# Fitting a minibinder to Cas4

How should a small helical protein meet a surface where oily side chains lie among charged loops? Covering hydrocarbon is generally favorable, but stripping water from a charge or a backbone carbonyl is costly unless a partner takes its place. This is the puzzle posed by a site on the CRISPR-associated exonuclease Cas4 from Petrotoga sibirica.

Target sequence: MTDFEPSGLLIDYFYICKRKLYLYFYKISFENTNDAIQIGKEIEESFFKDSLKSITVANSKIDFITIEDKVVVHEIKKSKAFESAHIWQVKYYIYQLRQKGIDSEYGIIHYLLLKRKISVNFNEMDQARIQEAIEKIREILSLSQPPQVIKKPFCSKCAYYEYCYI

Starting 68-residue binder: DEEIKREIIELLKKGNYQKALRKIEEFEGKVDKEVVRELLEEMRDEFRDKDPVIYQVARLMLVILGLD

Structure prediction before any mutation:
């Protein structure tokens, strides 16, 4: 049993930008919050009345869950730009549910603006990969200063752009 | 207690999971957490072989409410 359990958002950031992960965790914030309007609010109100919306498991907030004989995790994302990171975030939510004894085998990512969705399976190797990611996140958060700027095209749209590129 | 349990089960059978959660949370605000835990555990055990959806929701609500 580990004493460190990152939120699903930290898992997402780990696969996008380790510097963003660090800055976000330590609340190195700008006064103008960069919270995009949550498309998830529209989902919570309109689309899935037979679902559990905005639920918290451990320290992760899952957009919504549907239930058949097993629990299905659902996440809403604005774009496919970071699809790999989003996939790992969903796998992490499934991992957290399974650690609590809940039967869950897959999730769905909804790209509502693109009118697309994808299925995310939880594979036999995923538990070990997630545990490795958790340890790497712990190591990153132990650094005395943020990881280096990664200089990617998407940096210009990051909440921390001005901090990274003074 | 039995009336609230029946209402929660009826909501779950209709697929109104969010309303069922809110009713459980409202009940939790009025009684000891142990009463809520016992209610959910009773639902979990009663429906284990009868309704897989109610069974899973009861288990999930124990986790969500920190009563597991």
């Amino acid at each position: 049993m580990t004493d460190f359990e990152p939120s699903g958002l930290l898992i997402d950031y780990f696969y996008i930008c380790k510097r963003k992960l660090y800055l976000y965790f330590y609340k190195i914030s700008f006064e103008n919050t960069n919270d995009a309007i949550q498309i998830g609010k529209e989902i919570e109100e309109s689309f899935f009345k037979d679902s559990l919306k905005s639920i918290t498991v451990a320290n992760s907030k899952i957009d919504f869950i549907t239930i058949e004989d097993k629990v299905v995790v659902h996440e809403i994302k604005k774009s496919k730009a970071f699809e790999s990171a989003h996939i790992w975030q969903v796998k992490y939510y499934i991992y957290q549910l399974r650690q609590k004894g809940i039967d869950s085998e897959y999730g769905i990512i909804h790209y509502l603006l693109l009118k697309r969705k994808i299925s995310v399976n939880f594979n036999e190797m995923d538990q070990a990969r997630i545990q490795e990611a958790i340890e790497k996140i712990r190591e990153i958060l132990s650094l005395s200063q943020p990881p280096q700027v990664i200089k990617k095209p998407f940096c210009s749209k990051c909440a921390y752009y001005e901090y990274c590129y003074i | 207690d039995e009336e609230i349990k029946r209402e929660i089960i009826e909501l779950l059978k209709k697929g109104n999971y969010q309303k069922a959660l809110r009713k459980i949370e409202e009940f939790e605000g009025k009684v000891d957490k142990e009463v809520v835990r016992e209610l959910l555990e009773e639902m979990r055990d009663e429906f284990r072989d009868k309704d897989p959806v109610i069974y899973q929701v009861a288990r999930l609500m124990l986790v969500i409410l920190g009563l597991d």

All structures and binding outcomes here are computed predictions, not laboratory measurements. Each mutant is made from, and compared with, the best design so far. Residues belong to the binder unless marked as the target's.

## Helix 4 and its surroundings

Problem: V57 rests against target I67, and D68 forms a salt bridge with target K100. Rate V57E/D68E: helps, hurts, or neutral?

Solution: It hurts predicted binding greatly, and no reliable bound arrangement emerges. D68E preserves its charge, so the new carboxylate beside an isoleucine is the likelier culprit, though neither mutation is tested alone.

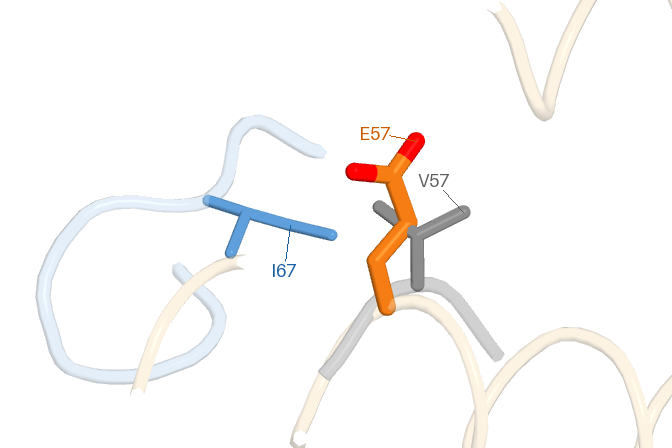
V57E beside target I67, with the old side chain gray, the new one orange and the target blue. These views use one predicted model apiece and draw its polar contacts as dashes; the description keeps to bonds found in a majority of the models.

Problem: L60 touches target I65, V63 meets target K100 and I102, and I64 covers target I55. Does L60I/V63R/I64E improve complementarity at the interface?

Solution: No, predicted binding worsens sharply, leaving the binder's position uncertain. Putting two charges into a largely nonpolar contact probably costs too much.

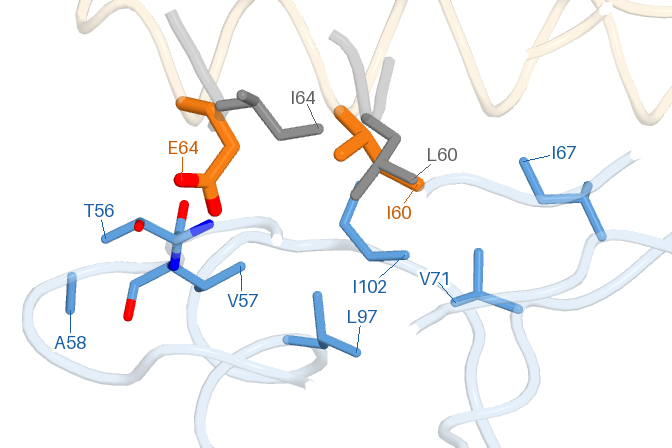
L60I and I64E overlaid on the earlier pose, near target V57, I67, L97 and I102.

Problem: G15 grazes target K49 and D50, Q18 hydrogen-bonds to the backbone of target K53, and P52 contacts target D69. True or false: G15A/Q18E/P52E would cost some binding.

Solution: True, much predicted binding is lost, with no dependable pose. The added glutamates may repel the target's acidic loops.

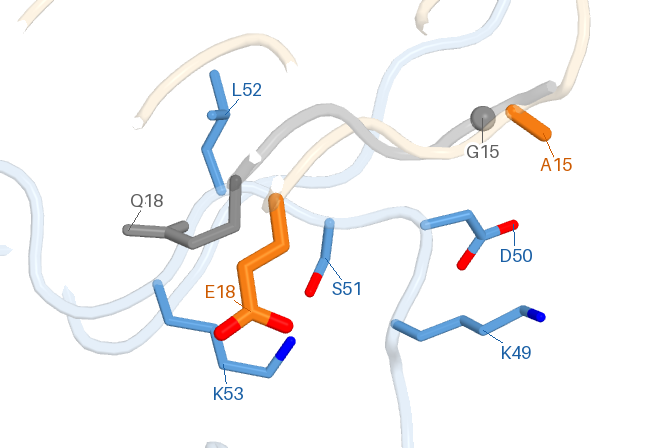
Q18E and G15A overlaid on the earlier pose, beside target K49 through K53.

Problem: Q18, V53, L60 and D68 contact target K53, E68, I65 and K100, respectively. Could you tell me whether Q18K/V53T/L60T/D68L improves affinity?

Solution: No, predicted affinity drops steeply, and the new contacts are uncertain. The threonines offer less nonpolar surface and leucine cannot form a salt bridge, so several losses may add up.

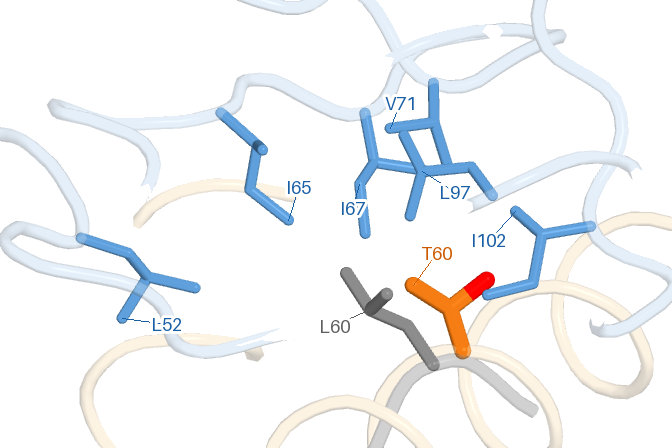
L60T among target I65, I67, V71 and I102.

Problem: Y17 lies along target D50, S51 and L52, and Q56 bonds to the backbone of target D69. V53 and D68 meet target E68 and K100. Rate Y17M/V53F/Q56E/D68Y: helps, hurts, or neutral?

Solution: It hurts badly in the prediction, which offers no trustworthy complex. One possible cause is that glutamate cannot donate a hydrogen bond as Q56 can.

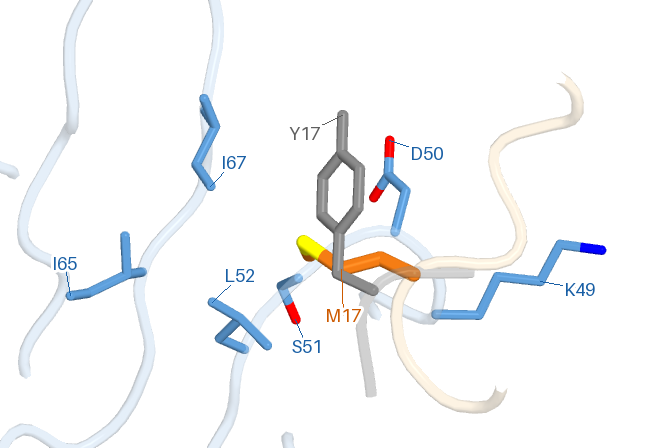
Y17M overlaid on the earlier pose, near target D50, S51 and L52.

Problem: Y17 still lines target D50 through L52, while L60 meets target I65 and D68 pairs with target K100. Does Y17W/L60Y/D68P improve the fit?

Solution: No, modelled binding is far worse, and placement is unreliable. Bulky rings may crowd the interface, while proline gives up the charge pair.

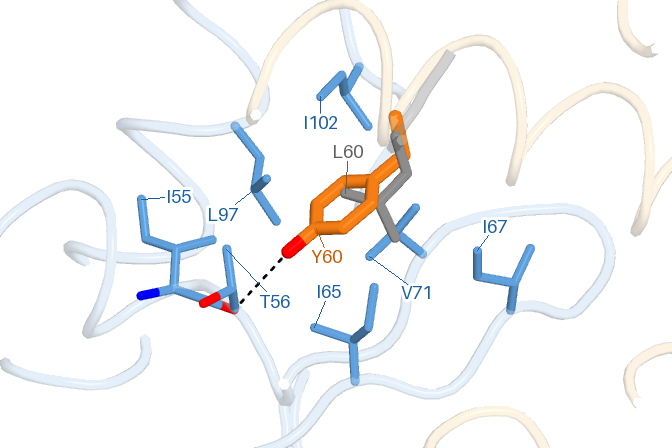
L60Y among target I55, I65, I67 and I102.

Problem: P52 leans on target D69. True or false: P52Q would weaken binding.

Solution: False; predicted binding is about the same. Q52 only brushes target D69, suggesting that the proline's contact matters little. The starting design stays.

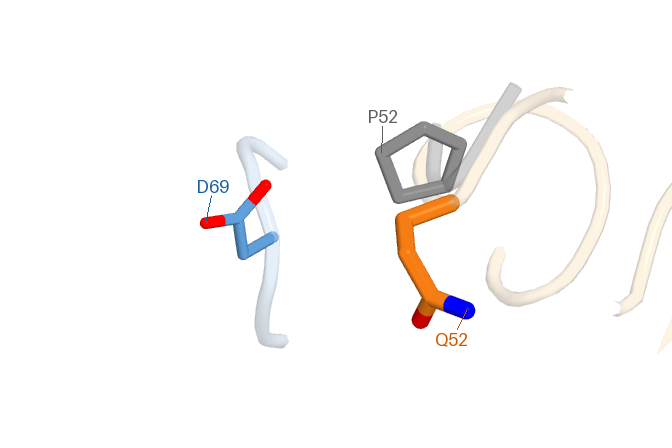
P52Q beside target D69.

## Helix 2, its loop and the neighboring face of helix 4

Problem: Q18 bonds to the backbone of target K53, and I64 sits against target I55. Would you say that Q18R/I64N improves affinity?

Solution: No, predicted affinity drops, without a convincing pose. Polar asparagine is probably a poor partner for isoleucine, but Q18R may share the blame.

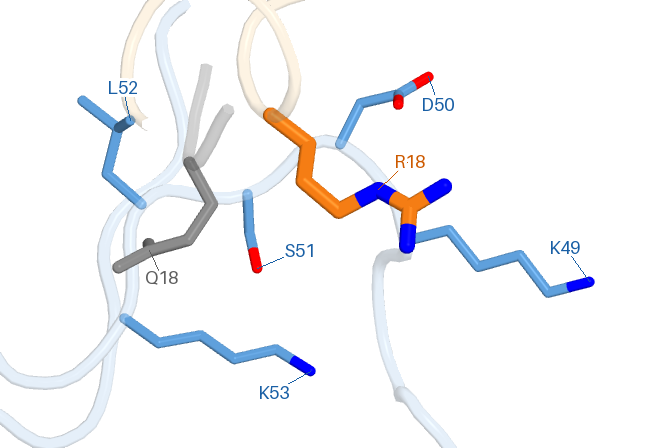
Q18R beside target K49 through K53.

Problem: Y17 contacts target D50, S51 and L52, whereas M61 has no lasting target contact. Rate Y17H/M61F: helps, hurts, or neutral?

Solution: It helps predicted binding, and both mutations are carried forward. H17 meets target L52 and I67, F61 also reaches target L52, and L60 shifts from target I65 to target I67. The two rings plausibly enclose the target's leucine better, though their contributions cannot be separated.

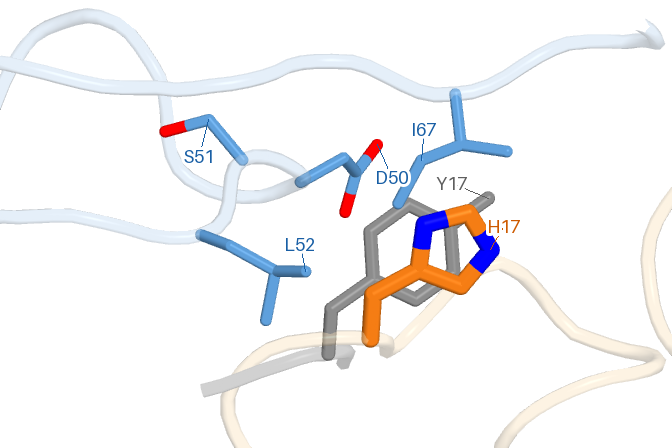
Y17H with target D50, S51, L52 and I67.

Problem: G15 skims target D50, V53 contacts target E68, and Q56 brushes target I67, D69, I102 and D103. R59 bonds to the backbone of target G101. Does G15A/V53I/Q56Y/R59Y improve complementarity?

Solution: No, computed binding worsens greatly, with no clear docking position. Two rigid rings may fit poorly where flexible polar chains approach the target's loops.

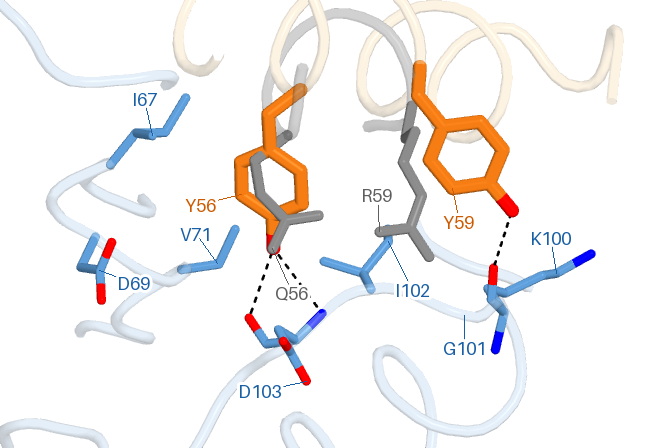
Q56Y and R59Y near target D69, G101, I102 and D103.

Problem: N16 lightly touches target D50. True or false: N16K would cost some binding.

Solution: False; it gains predicted binding and is kept. K16 also just grazes target D50, so contacts do not explain the gain. Longer-range attraction to the aspartate is one possibility.

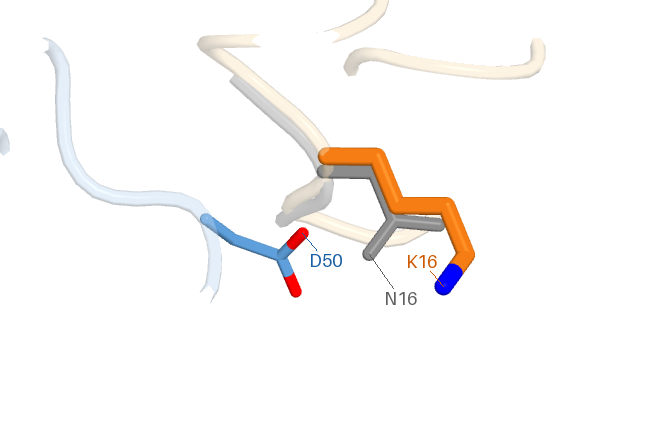
N16K beside target D50.

## Where helix 4 meets the target's loops

Problem: V63 nestles against target K100 and I102. Could you tell me whether V63F improves affinity?

Solution: No, predicted affinity falls sharply. F63 keeps both contacts and adds target V57, but D68 loses its salt bridge to target K100. The larger ring may displace the end of the helix despite touching more of the target.

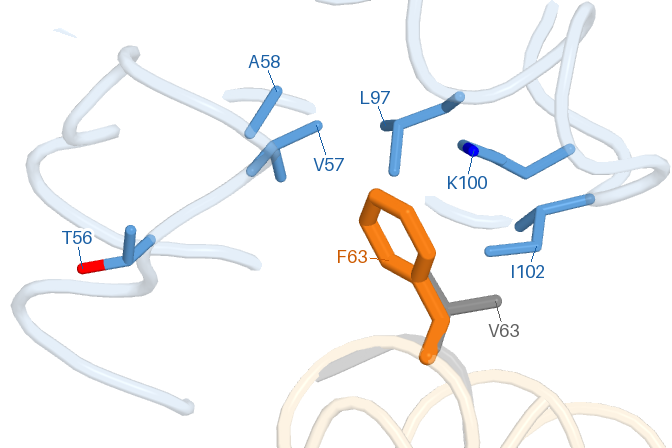
V63F among target V57, L97, K100 and I102.

Problem: D1 has no steady target partner, P52 now grazes target D69, and R59 bonds to the backbone of target G101. Rate D1S/P52K/R59K: helps, hurts, or neutral?

Solution: It helps in the prediction, and all three mutations are kept. K52 and K59 repeat the old contacts and S1 makes none, leaving the gain unexplained. A more positive binder may suit the nearby acidic loops.

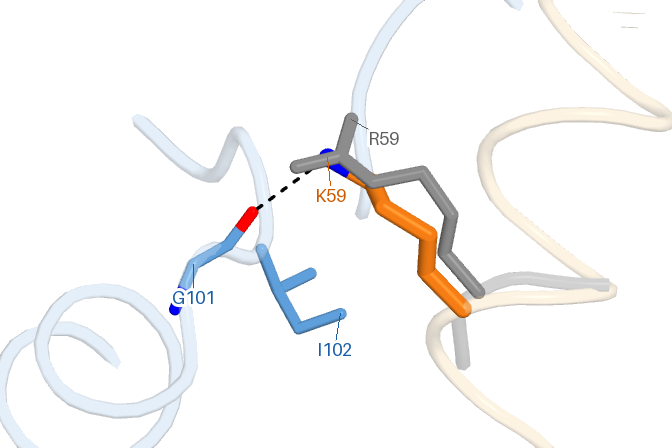
R59K beside target G101 and I102.

Problem: Q18 and Q56 now bond to the target backbone at K53 and D103, respectively, and V57 contacts target I67. Does Q18M/Q56Y/V57S improve the fit?

Solution: No, predicted binding worsens. M18 meets target L52 and bonds backbone to backbone with target D50, Y56 lies against target V71 and D103, and S57 scarcely reaches target I67. L60 trades target I67 for target I65 and I102. K16 escapes the like charge of target K49, but R22 loses a salt bridge with target E45. The lost polar bonds may outweigh the new packing.

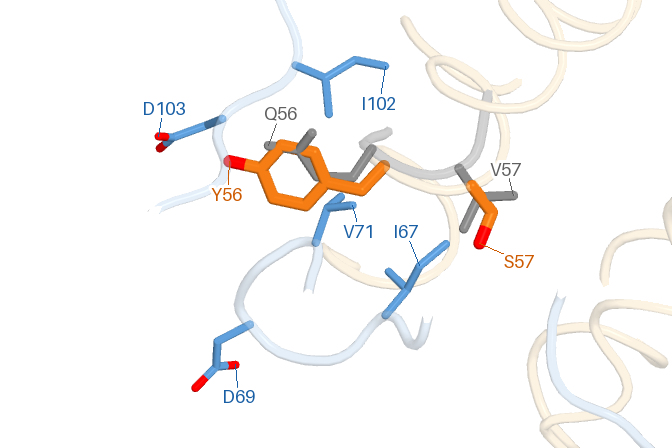
Q56Y and V57S near target I67, V71 and D103.

Problem: Q56 bonds to the backbone of target D103. True or false: Q56N would cost some binding.

Solution: False; predicted binding is retained, though Q56 stays. N56 bonds to the backbone of target D69 instead, and K59 gains contact with target I102. Either amide seems able to find a partner.

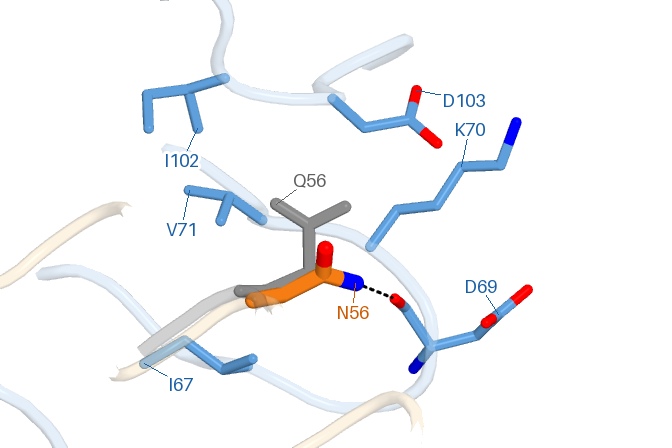
Q56N near target D69, I102 and D103.

Problem: K52 brushes target D69, and K59 bonds to the backbone of target G101. Would you expect K52T/K59I to improve affinity?

Solution: No, predicted affinity plunges, and the pose becomes doubtful. Position 52 has already tolerated uncharged residues, so suspicion falls on isoleucine, whose side chain cannot donate a hydrogen bond.

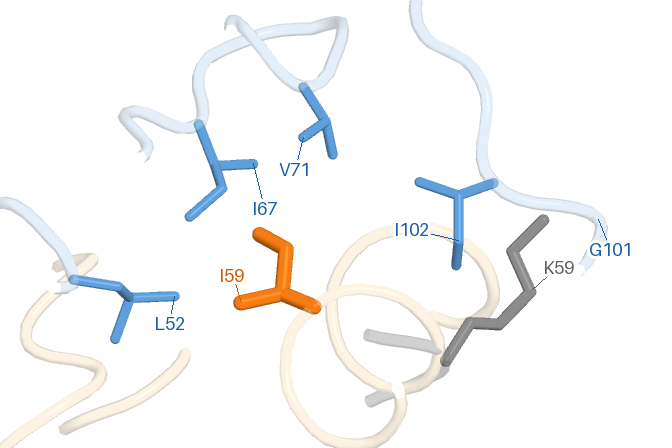
K59I overlaid on the earlier pose, with target V71, G101 and I102.

## The rim and center of the interface

Problem: K5 and F27 lack steady target contacts, V57 touches target I67, and D68 pairs with target K100. Rate K5R/F27Y/V57A/D68Q: helps, hurts, or neutral?

Solution: It helps predicted binding, and all four are carried forward. Q68 bonds to the backbone of target K100, A57 only skims target I67, and R5 and Y27 remain unengaged. H17 and Q18 gain backbone-to-backbone bonds with target D50, Q56 switches from target D103 to target D69, and K16 no longer crowds target K49. A subtle reseating may be responsible, but no single mutation can be credited.

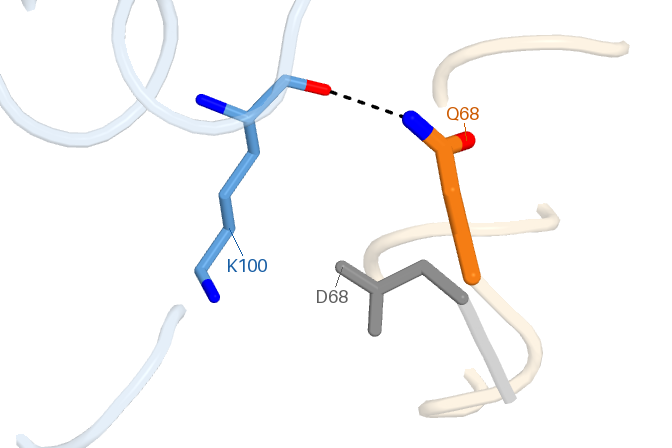
D68Q beside target K100.

Problem: H17 contacts target L52 and I67 and shares a backbone hydrogen bond with target D50. Does H17S improve complementarity?

Solution: No, predicted binding is essentially unchanged, so H17 stays. S17 keeps the bond and the contact with target L52 but misses target I67, while Q18 loses its bond to target D50. The ring appears dispensable, perhaps because the backbone does much of the work.

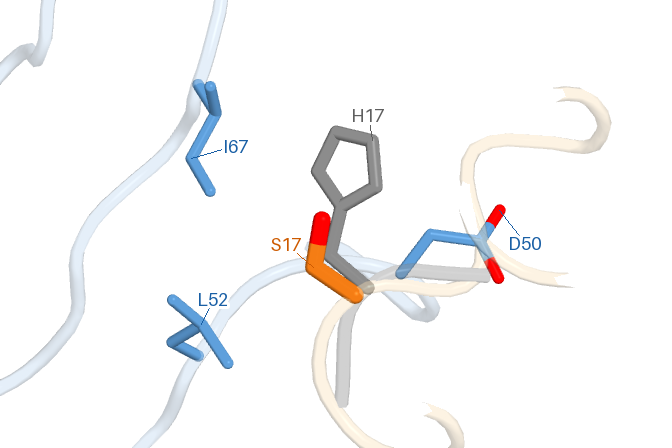
H17S with target D50, L52 and I67.

Problem: L60 sits against target I67, V71 and I102. True or false: L60K would cost some binding.

Solution: True, the predicted loss is large, and no credible pose remains. Lysine probably brings an unpaired charge into a hydrophobic patch. Isoleucine, threonine and tyrosine here also fare poorly, though always alongside other mutations.

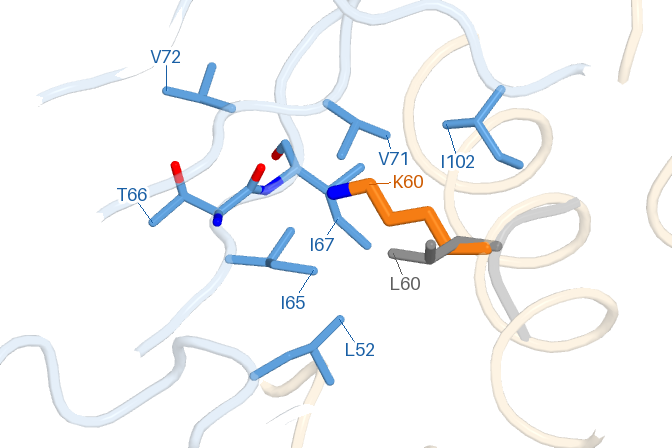
L60K overlaid on the earlier pose, among target I67, V71 and I102.

## The whole interface

The best design overall, predicted to bind far better than the start, carries D1S/K5R/N16K/Y17H/F27Y/P52K/V57A/R59K/M61F/D68Q.

Final sequence: SEEIRREIIELLKKGKHQKALRKIEEYEGKVDKEVVRELLEEMRDEFRDKDKVIYQAAKLFLVILGLQ

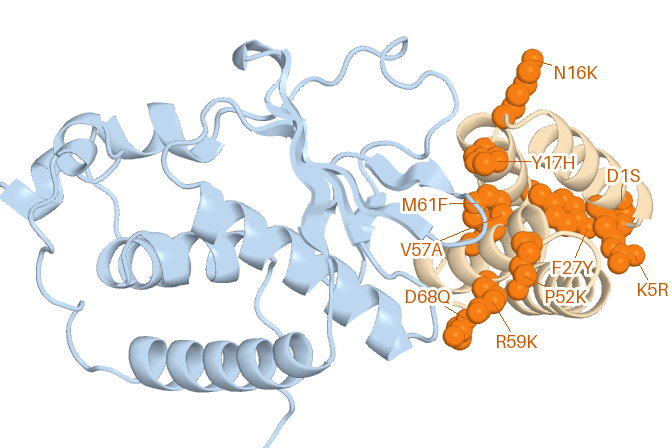
The final complex, with the target pale blue, the binder pale orange and side chains that differ from the start as orange spheres.

The predictions favor a nonpolar center on helix 4: leucine at 60 against target I67, V71 and I102, compact valine at 63 against target K100 and I102, and isoleucine at 64 against target I55. Alongside, H17, L21 and F61 gather around target L52, although serine also serves at 17.

At the rim, they favor hydrogen bonds to the target's backbone, from glutamine at 18 and 68, an amide at 56, and lysine or arginine at 59. Lysine is preferred to asparagine at 16, position 52 is fairly tolerant, and 57 accepts a small nonpolar residue. Many of these preferences rest on combined mutations. The clearest things to avoid are a charge at 60 and a bulky ring at 63, with less direct evidence against polar residues at 57 and 64 and new acids facing the target's acidic loops.